# A nanobody against a Vibrionaceae anti-anti-sigma factor

The target is an anti-anti-sigma factor from Vibrionaceae, or possibly one domain of it.

Target sequence: MDCLLGESLEISTVMDAKIQYAEWLKQSSLLRVNASQVSKVDTAGVQLLASLFVSAKQLNVAIELSESSAVLTEAFVTLGLTSVFNDETDG

The binder is a 126-residue nanobody, numbered sequentially along its chain rather than by an antibody scheme.

Starting binder: QVQLVESGGGLVQPGGSLRLSCAASGSISSDYDHGWYRQAPGKQRELVAVINSNGRLSYADSVKGRFTISRDNAKNTVYLQMNSLKPEDTAVYYCNERDPDYLFIVGGGNTAGSSWGQGTQVTVSS

Modelled complex:
């Protein structure tokens, strides 16, 4: 399932995003999340995106992130969330 | 709030079988996810098996083909049949009911919209 993120991952959009992320997890066993349009982020938006990836692992839904922008990638590093979005080897 | 009580744990030899039961104090909802999670000492709680709100079954790779989750709504009970048990299956097993509209929290804390049992110990040792 192809999942396109909106341009803003911020507190103002997290309520709508939460609903959308929950629907993606219900509908598919594979989520291909595309971040090509993401240009604005804050802590709340990035943490909610991290919660999507954690939830996918906890539900055995395959998930991947593609086309992450510099602003989003830098936010992962700043918040200590890089391992949430990268695959770990088994274990 | 629904209360969940696990039973059926114990000590078993490698290659053995156990059946875990999770009894709910009220009606279990078919609109919710039901699952089994386990936690070994010093490790994070991990998924074992889940029935999602759409009825889809999912298993951790480490248990596929050996474990079977089922749900009996008439008895308000969720089961985990565990066959071909291995020492690495040793853990406390927790039953979970969760509202699929709530996401898990980063850092492994419990989420709003989830109910957890207190756990049942499974020990696989010769």

The site is mostly helical. It includes the target helix carrying Y21 and K26, the helix running through A50, S51, S55, Q58 and L59, and the loop residues S28 and N60. The binder meets it with CDR2, CDR3 and the framework residues Y37 and L47.

All structures here are models, and every effect on binding is a prediction drawn from them, not a measurement. Each mutant is built on the template, meaning the best design so far, and compared with it.

## The CDR3 loop

The Y102H mutant's affinity probably sinks below that of the template, which is the starting design. Binder Y102 only grazes target K18, and histidine keeps no steady contact with the target. So faint a contact does little to explain the drop.

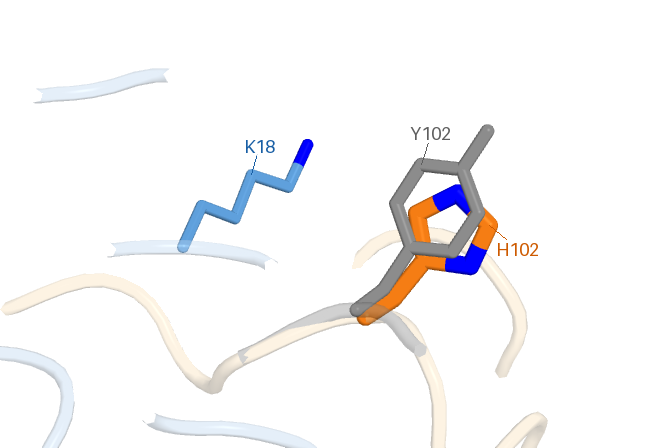
Y102H beside target K18, with the old side chain in gray, the new one in orange and target residues in blue. These views use one predicted model apiece and draw its polar contacts as dashes; some don't hold up in repeat predictions, and the text doesn't count them.

With P100N, the binder's predicted hold on the target loosens sharply. Binder P100 rests against target K26, whereas the asparagine mutant has no reliable docked position. Proline offers a nonpolar surface and restricts the backbone, and either property may matter in this template.

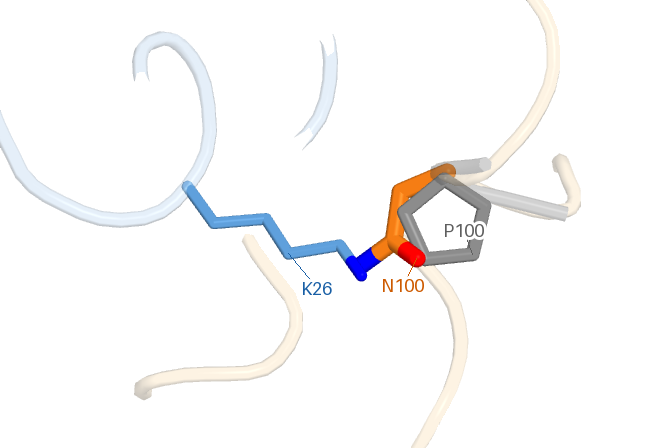
P100N shown with target K26.

F104S leaves predicted affinity greatly diminished. Binder F104 lies against target S55, Q58 and L59, while its backbone hydrogen-bonds to target S51 and S55. With serine, the model finds no convincing complex. Serine has the same backbone groups, so the likely loss is the large ring that covers the helix and may hold those groups in place.

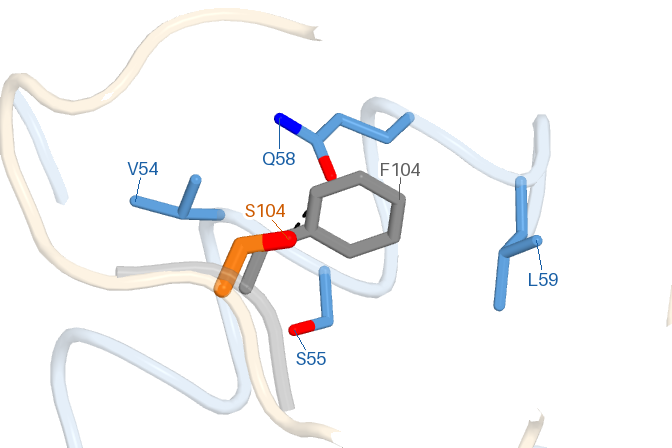
F104S with target V54, S55, Q58 and L59.

The binder bearing R98V, D101Q, L103Y and V106R is predicted to engage the target far less tightly than the template. In the template, binder R98 leans on target L59, and binder D101 forms a salt bridge with target K26. Binder L103 meets target Y21 and S51, and binder V106 meets target A50. The mutant's placement is uncertain. It removes two charges and enlarges two nonpolar side chains at once, so no single mutation can be blamed.

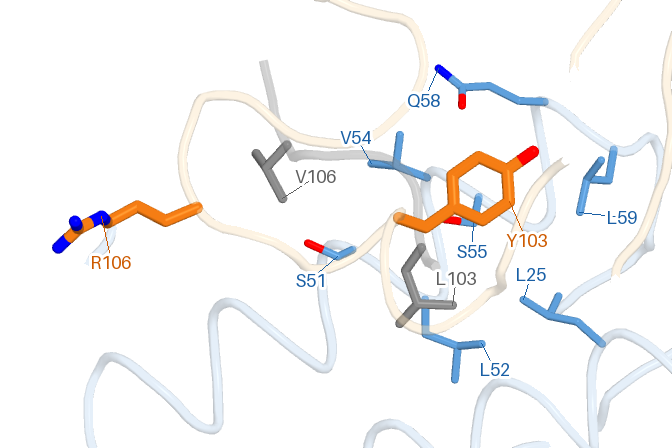
L103Y and V106R with target L25, S51, L52, V54, S55, Q58 and L59.

## CDR2 and the edge of CDR3

The modelled affinity of the N52R mutant comes out ahead of the template's. Binder N52 scarcely reaches target K26. Arginine hydrogen-bonds to the backbone of target L25 and lies against target L59, so its extra length appears to supply both a polar contact and a nonpolar one. N52R is carried into the template.

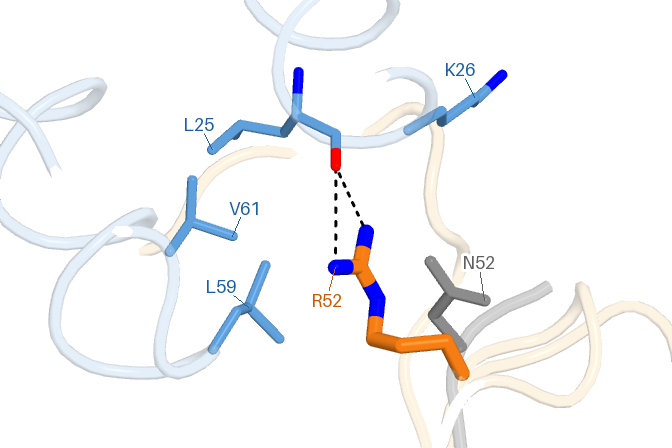
N52R among target L25, K26, L59 and V61.

The V106D mutant should bind less tightly than the template, according to the model. Binder V106 sits against target A50, while aspartate only brushes target V54 and L81. All three target residues are nonpolar, and a carboxylate probably gains too little there to repay the water it gives up.

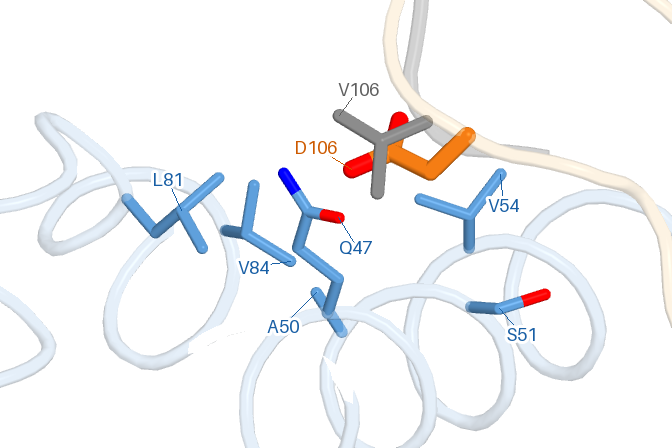
V106D with target Q47, A50, S51, V54, L81 and V84.

The Y59W mutant's affinity probably stays level with the template's. Binder position 59 hydrogen-bonds to target N60 through its backbone, and does so with either ring, which may be why the swap matters little. Binder V50 loses its contact with target L59 at no evident net cost. The template keeps Y59.

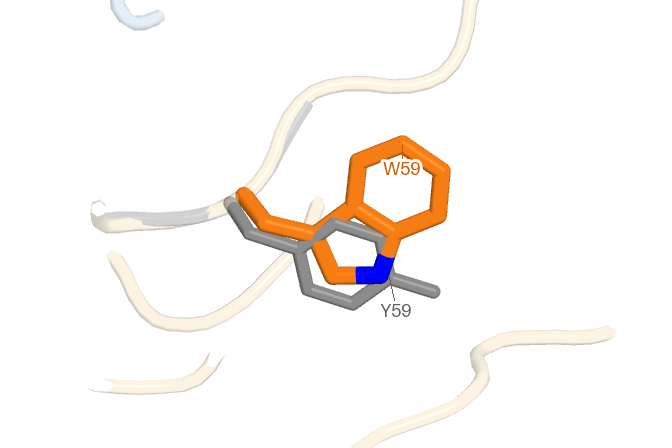
Y59W, with no target residue close enough to be drawn.

With R56K, the predicted hold is essentially unchanged. Binder R56 skims target L25, Q27, S28 and S29, and lysine skims only S29. The backbone hydrogen bond from binder Y59 to target N60 also disappears. Exchanging one long, positive side chain for another at a loose edge seems to make little difference, and the template keeps R56.

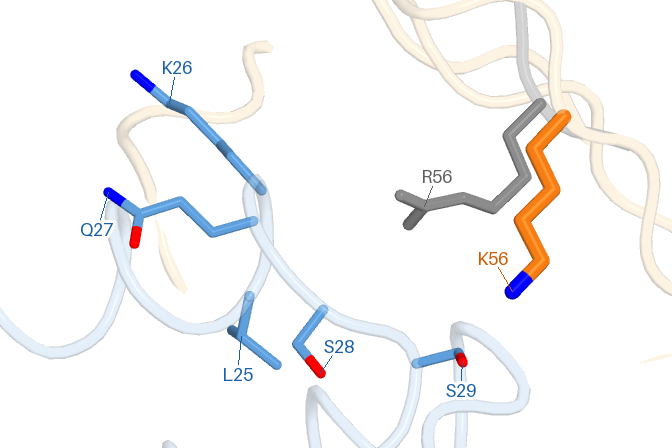
R56K near target L25, K26, Q27, S28 and S29.

## Contacts across the two helices

Combining R52N, L103A, F104G and V106T greatly diminishes predicted affinity. The mutant reverses the earlier N52R mutation and cuts back binder L103, which meets target Y21, L48 and S51. It also strips the ring from binder F104 and adds a hydroxyl where binder V106 meets target A50. No dependable binding mode remains. Lost nonpolar surface is a plausible cause, though the four effects cannot be separated.

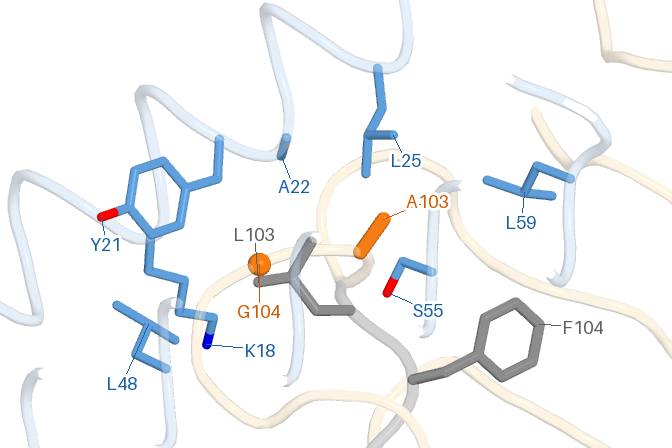
L103A and F104G, with the mutant laid onto the template's pose beside target K18, Y21, A22, L25, L48, S55 and L59.

The binder bearing S58T is expected to engage the target less tightly than the template. Binder S58 touches target N60, and threonine keeps that contact while adding a hydrogen bond to it. Elsewhere, binder L47 loses its contact with target L59. The branched side chain may shift the local fit, and an added hydrogen bond does not guarantee a gain.

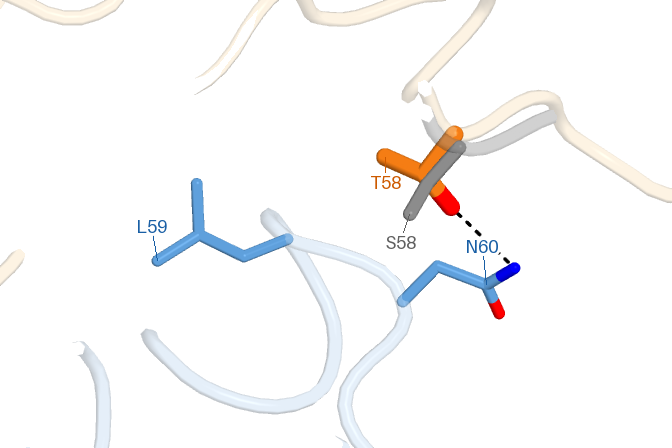
S58T next to target L59 and N60.

The computed affinity of the mutant with D33E, S58F, D101S and F104L comes out far behind the template's. In the template, binder D33 just reaches target L59, and binder S58 touches target N60. Binder D101 pairs with target K26 but also lies near the like-charged target E23, and binder F104 covers target S55, Q58 and L59. The mutant cannot be placed with confidence. Losing the salt bridge or the ring could contribute, as could the added bulk at binder position 58.

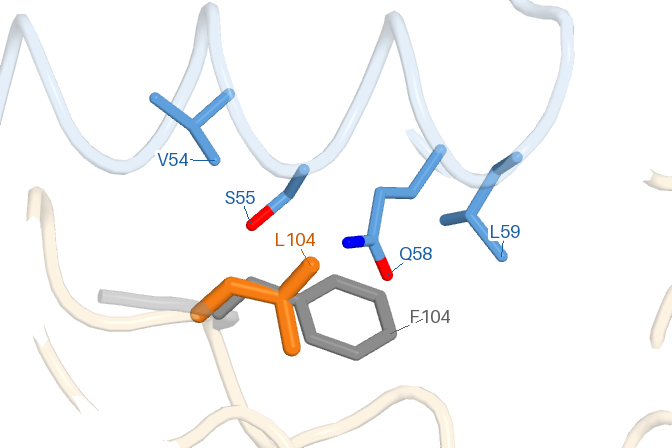
F104L with target V54, S55, Q58 and L59.

The mutant with R52Y, R56K, S58N and P100K should bind more tightly than the template, by the model's estimate. Binder Y52 gives up arginine's contacts with target L25 and L59 and settles against target K26. Binder K56 lightly touches target K26 and Q27. Binder N58 hydrogen-bonds to the backbone of target L59, and the backbone of binder K100 hydrogen-bonds to target K26.

Elsewhere, binder D33 gains a salt bridge with target K26, and binder L103 reaches target K18. Binder L47 and Y59 lose their contacts with target N60, and binder V50 loses target L59. The gain may come from surrounding target K26 more fully, but it belongs to the set; R56K alone made little difference earlier. All four mutations enter the template.

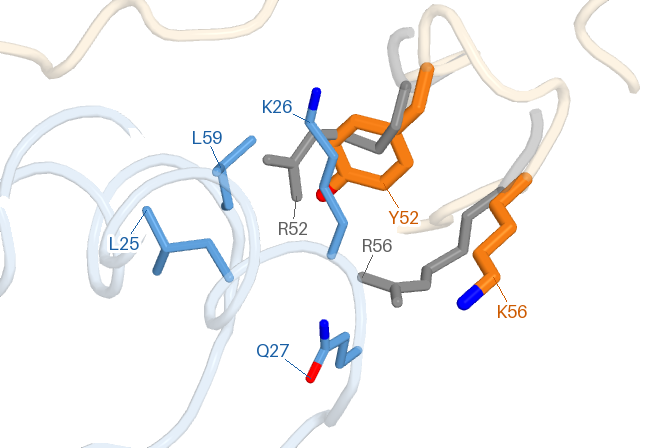
R52Y and R56K, with the old binder laid onto the new pose beside target L25, K26, Q27 and L59.

With V50Y, Y52R, F104Y and I105V, affinity probably falls far below the template's. Binder V50 and I105 have only glancing contacts, the first with target L59 and the second with target S51 and V54. Binder Y52 lies against target K26, and binder F104 against target S55 and Q58. The mutant has no trustworthy pose. Two added tyrosines may crowd the interface, or arginine may fit this template poorly, but nothing isolates the cause.

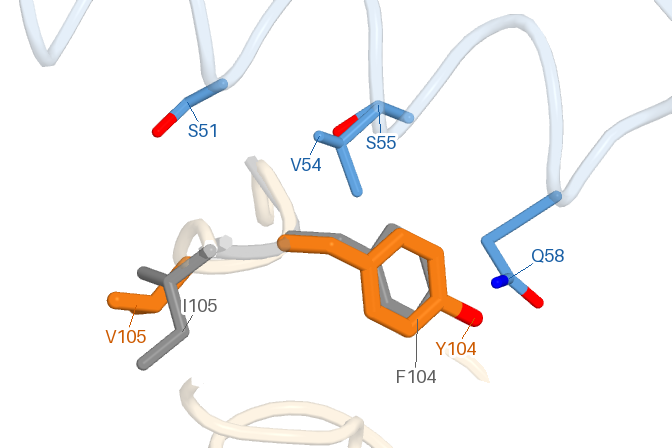
F104Y and I105V with target S51, V54, S55 and Q58.

With D31I, N58S, I105Y and V106T, the modelled hold loosens markedly. Binder D31 has no steady target contact and binder I105 only marginal ones. Binder N58 bonds to the backbone of target L59, and binder V106 now nestles against target L81 and V84. The mutant's docking is unresolved. A polar threonine on that nonpolar patch is one suspect among the four.

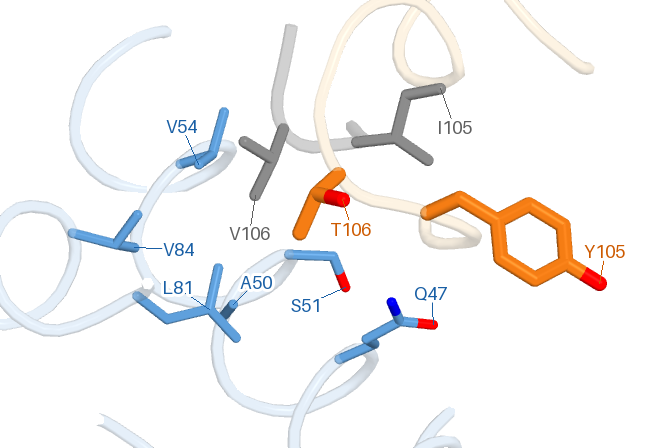
V106T and I105Y with target Q47, A50, S51, V54, L81 and V84.

## The face of the target helix bearing Y21 and K26

Predicted affinity is greatly diminished by L103N. Binder L103 lies among target K18, Y21, A22, L48 and S51. The asparagine mutant adopts a different pose, in which N103 touches target L5 and W24 and hydrogen-bonds to target Q20 and the backbone of target G6. Asparagine is close to leucine in size but polar, which suggests that the original pocket needs a hydrophobic occupant.

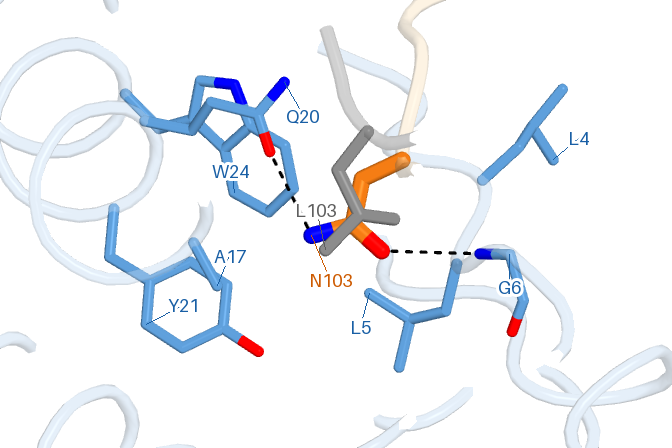
L103N, with the old binder laid onto the new pose beside target L4, L5, G6, A17, Q20, Y21 and W24.

The binder bearing Y52H is predicted to engage the target more tightly than the template. Both rings lie against target K26. With histidine, binder K56 also closes onto target K26, and binder Y59 regains its backbone bond to target N60, although binder K100 now sits near the like charge of target K26. The mutant loses the salt bridge from binder D33, the hydrogen bond from binder N58 and the contact of binder L103 with target S51. The smaller ring may let CDR2 seat better, but these mixed changes do not settle the reason. Y52H joins the template.

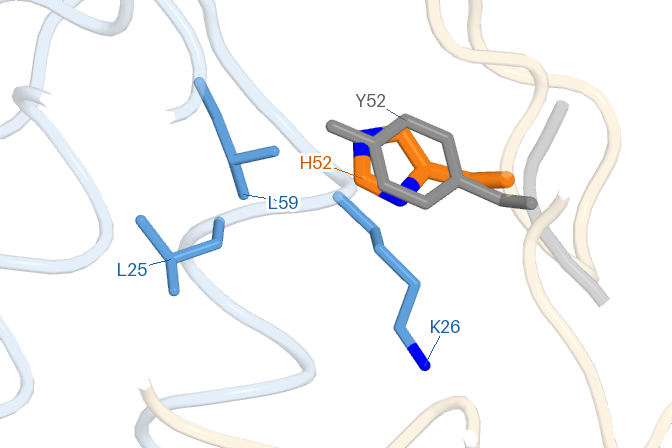
Y52H with target L25, K26 and L59.

The predicted affinity of the K100P mutant comes out far behind the template's. Binder K100 hydrogen-bonds to target K26 through its backbone, despite their like charges, and restoring proline leaves no credible complex. Proline has no backbone NH and allows few conformations, so it may disrupt that arrangement. The earlier templates accommodate proline, so its effect appears to depend on the surrounding residues.

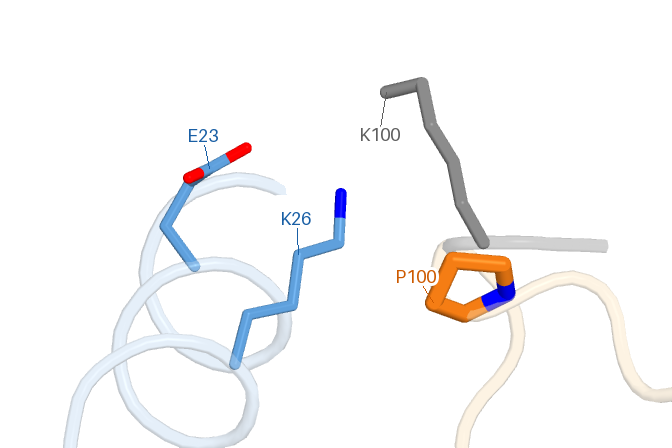
K100P with target E23 and K26.

The mutant with N54F, K56I, D101E and I105V is expected to bind far less tightly than the template. Binder N54 hydrogen-bonds to the backbone of target K26, and binder K56 lies along target K26 and S28. Binder D101 touches target A22 near the like-charged target E23, while binder I105 remains peripheral. The model cannot settle on a position for the mutant. Replacing two polar CDR2 residues with hydrophobic ones may spoil this polar rim, though the other two mutations could also contribute.

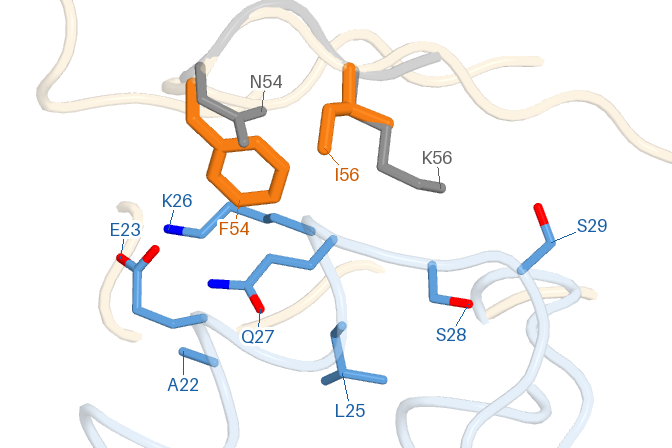
K56I and N54F, with the mutant laid onto the template's pose beside target A22, E23, L25, K26, Q27, S28 and S29.

The D33N mutant's affinity probably sinks far below the template's. Binder D33 now only grazes target K26, yet the asparagine mutant has no reliable placement, so direct contacts do not explain the size of the loss. The negative charge may help offset target K26 and the binder's own K56 and K100.

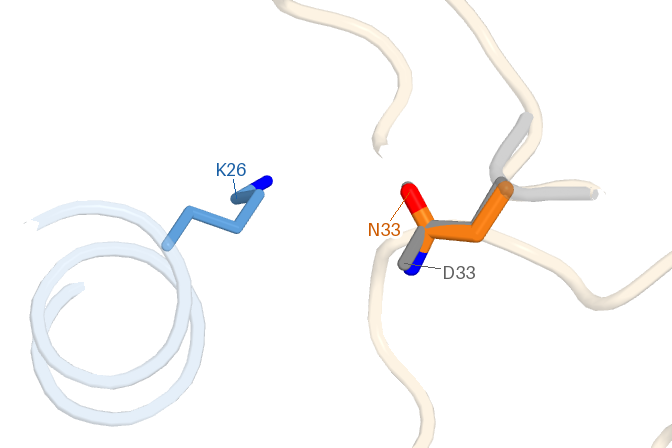
D33N, with the mutant laid onto the template's pose beside target K26.

## The interface as a whole

The best design is the template produced by Y52H. It differs from the start by N52H, R56K, S58N and P100K. Its interface is modelled with confidence, and its predicted binding is far better than that of the starting design.

Final binder: QVQLVESGGGLVQPGGSLRLSCAASGSISSDYDHGWYRQAPGKQRELVAVIHSNGKLNYADSVKGRFTISRDNAKNTVYLQMNSLKPEDTAVYYCNERDKDYLFIVGGGNTAGSSWGQGTQVTVSS

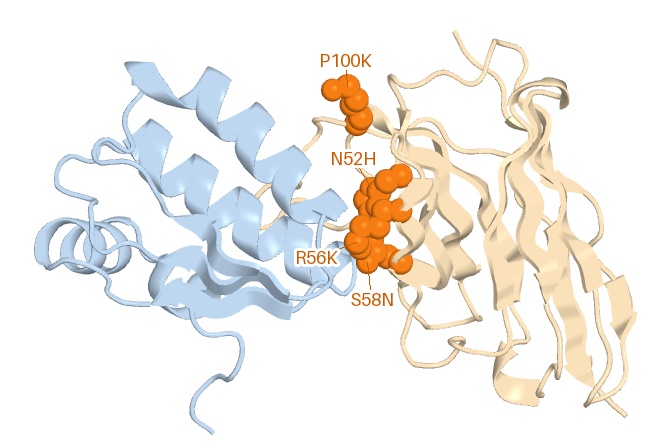
The whole final complex, with the target in pale blue, the binder in pale orange and the side chains that differ from the start as orange spheres.

The predictions favor a hydrophobic CDR3 core. Binder position 103 suits a leucine against target K18, Y21, A22 and L48. Position 104 suits a phenylalanine over target S55, Q58 and L59, with its backbone bonded to target S51 and S55. Position 106 suits a small nonpolar residue such as valine beside target L81 and V84.

Around target K26, the predictions favor a compact ring at binder position 52, together with binder N54, K56 and K100 and a retained negative charge at binder D33. At the other edge, binder L47 covers target L59, while binder D61 and the backbone of binder Y59 hydrogen-bond to target N60.

The models argue against polar or charged replacements in the CDR3 core, against neutralizing binder D33, and against returning proline to binder position 100 in this final setting. They also advise against treating lightly contacting residues such as binder Y102 as free to change, or accepting a mutation just because it adds a hydrogen bond.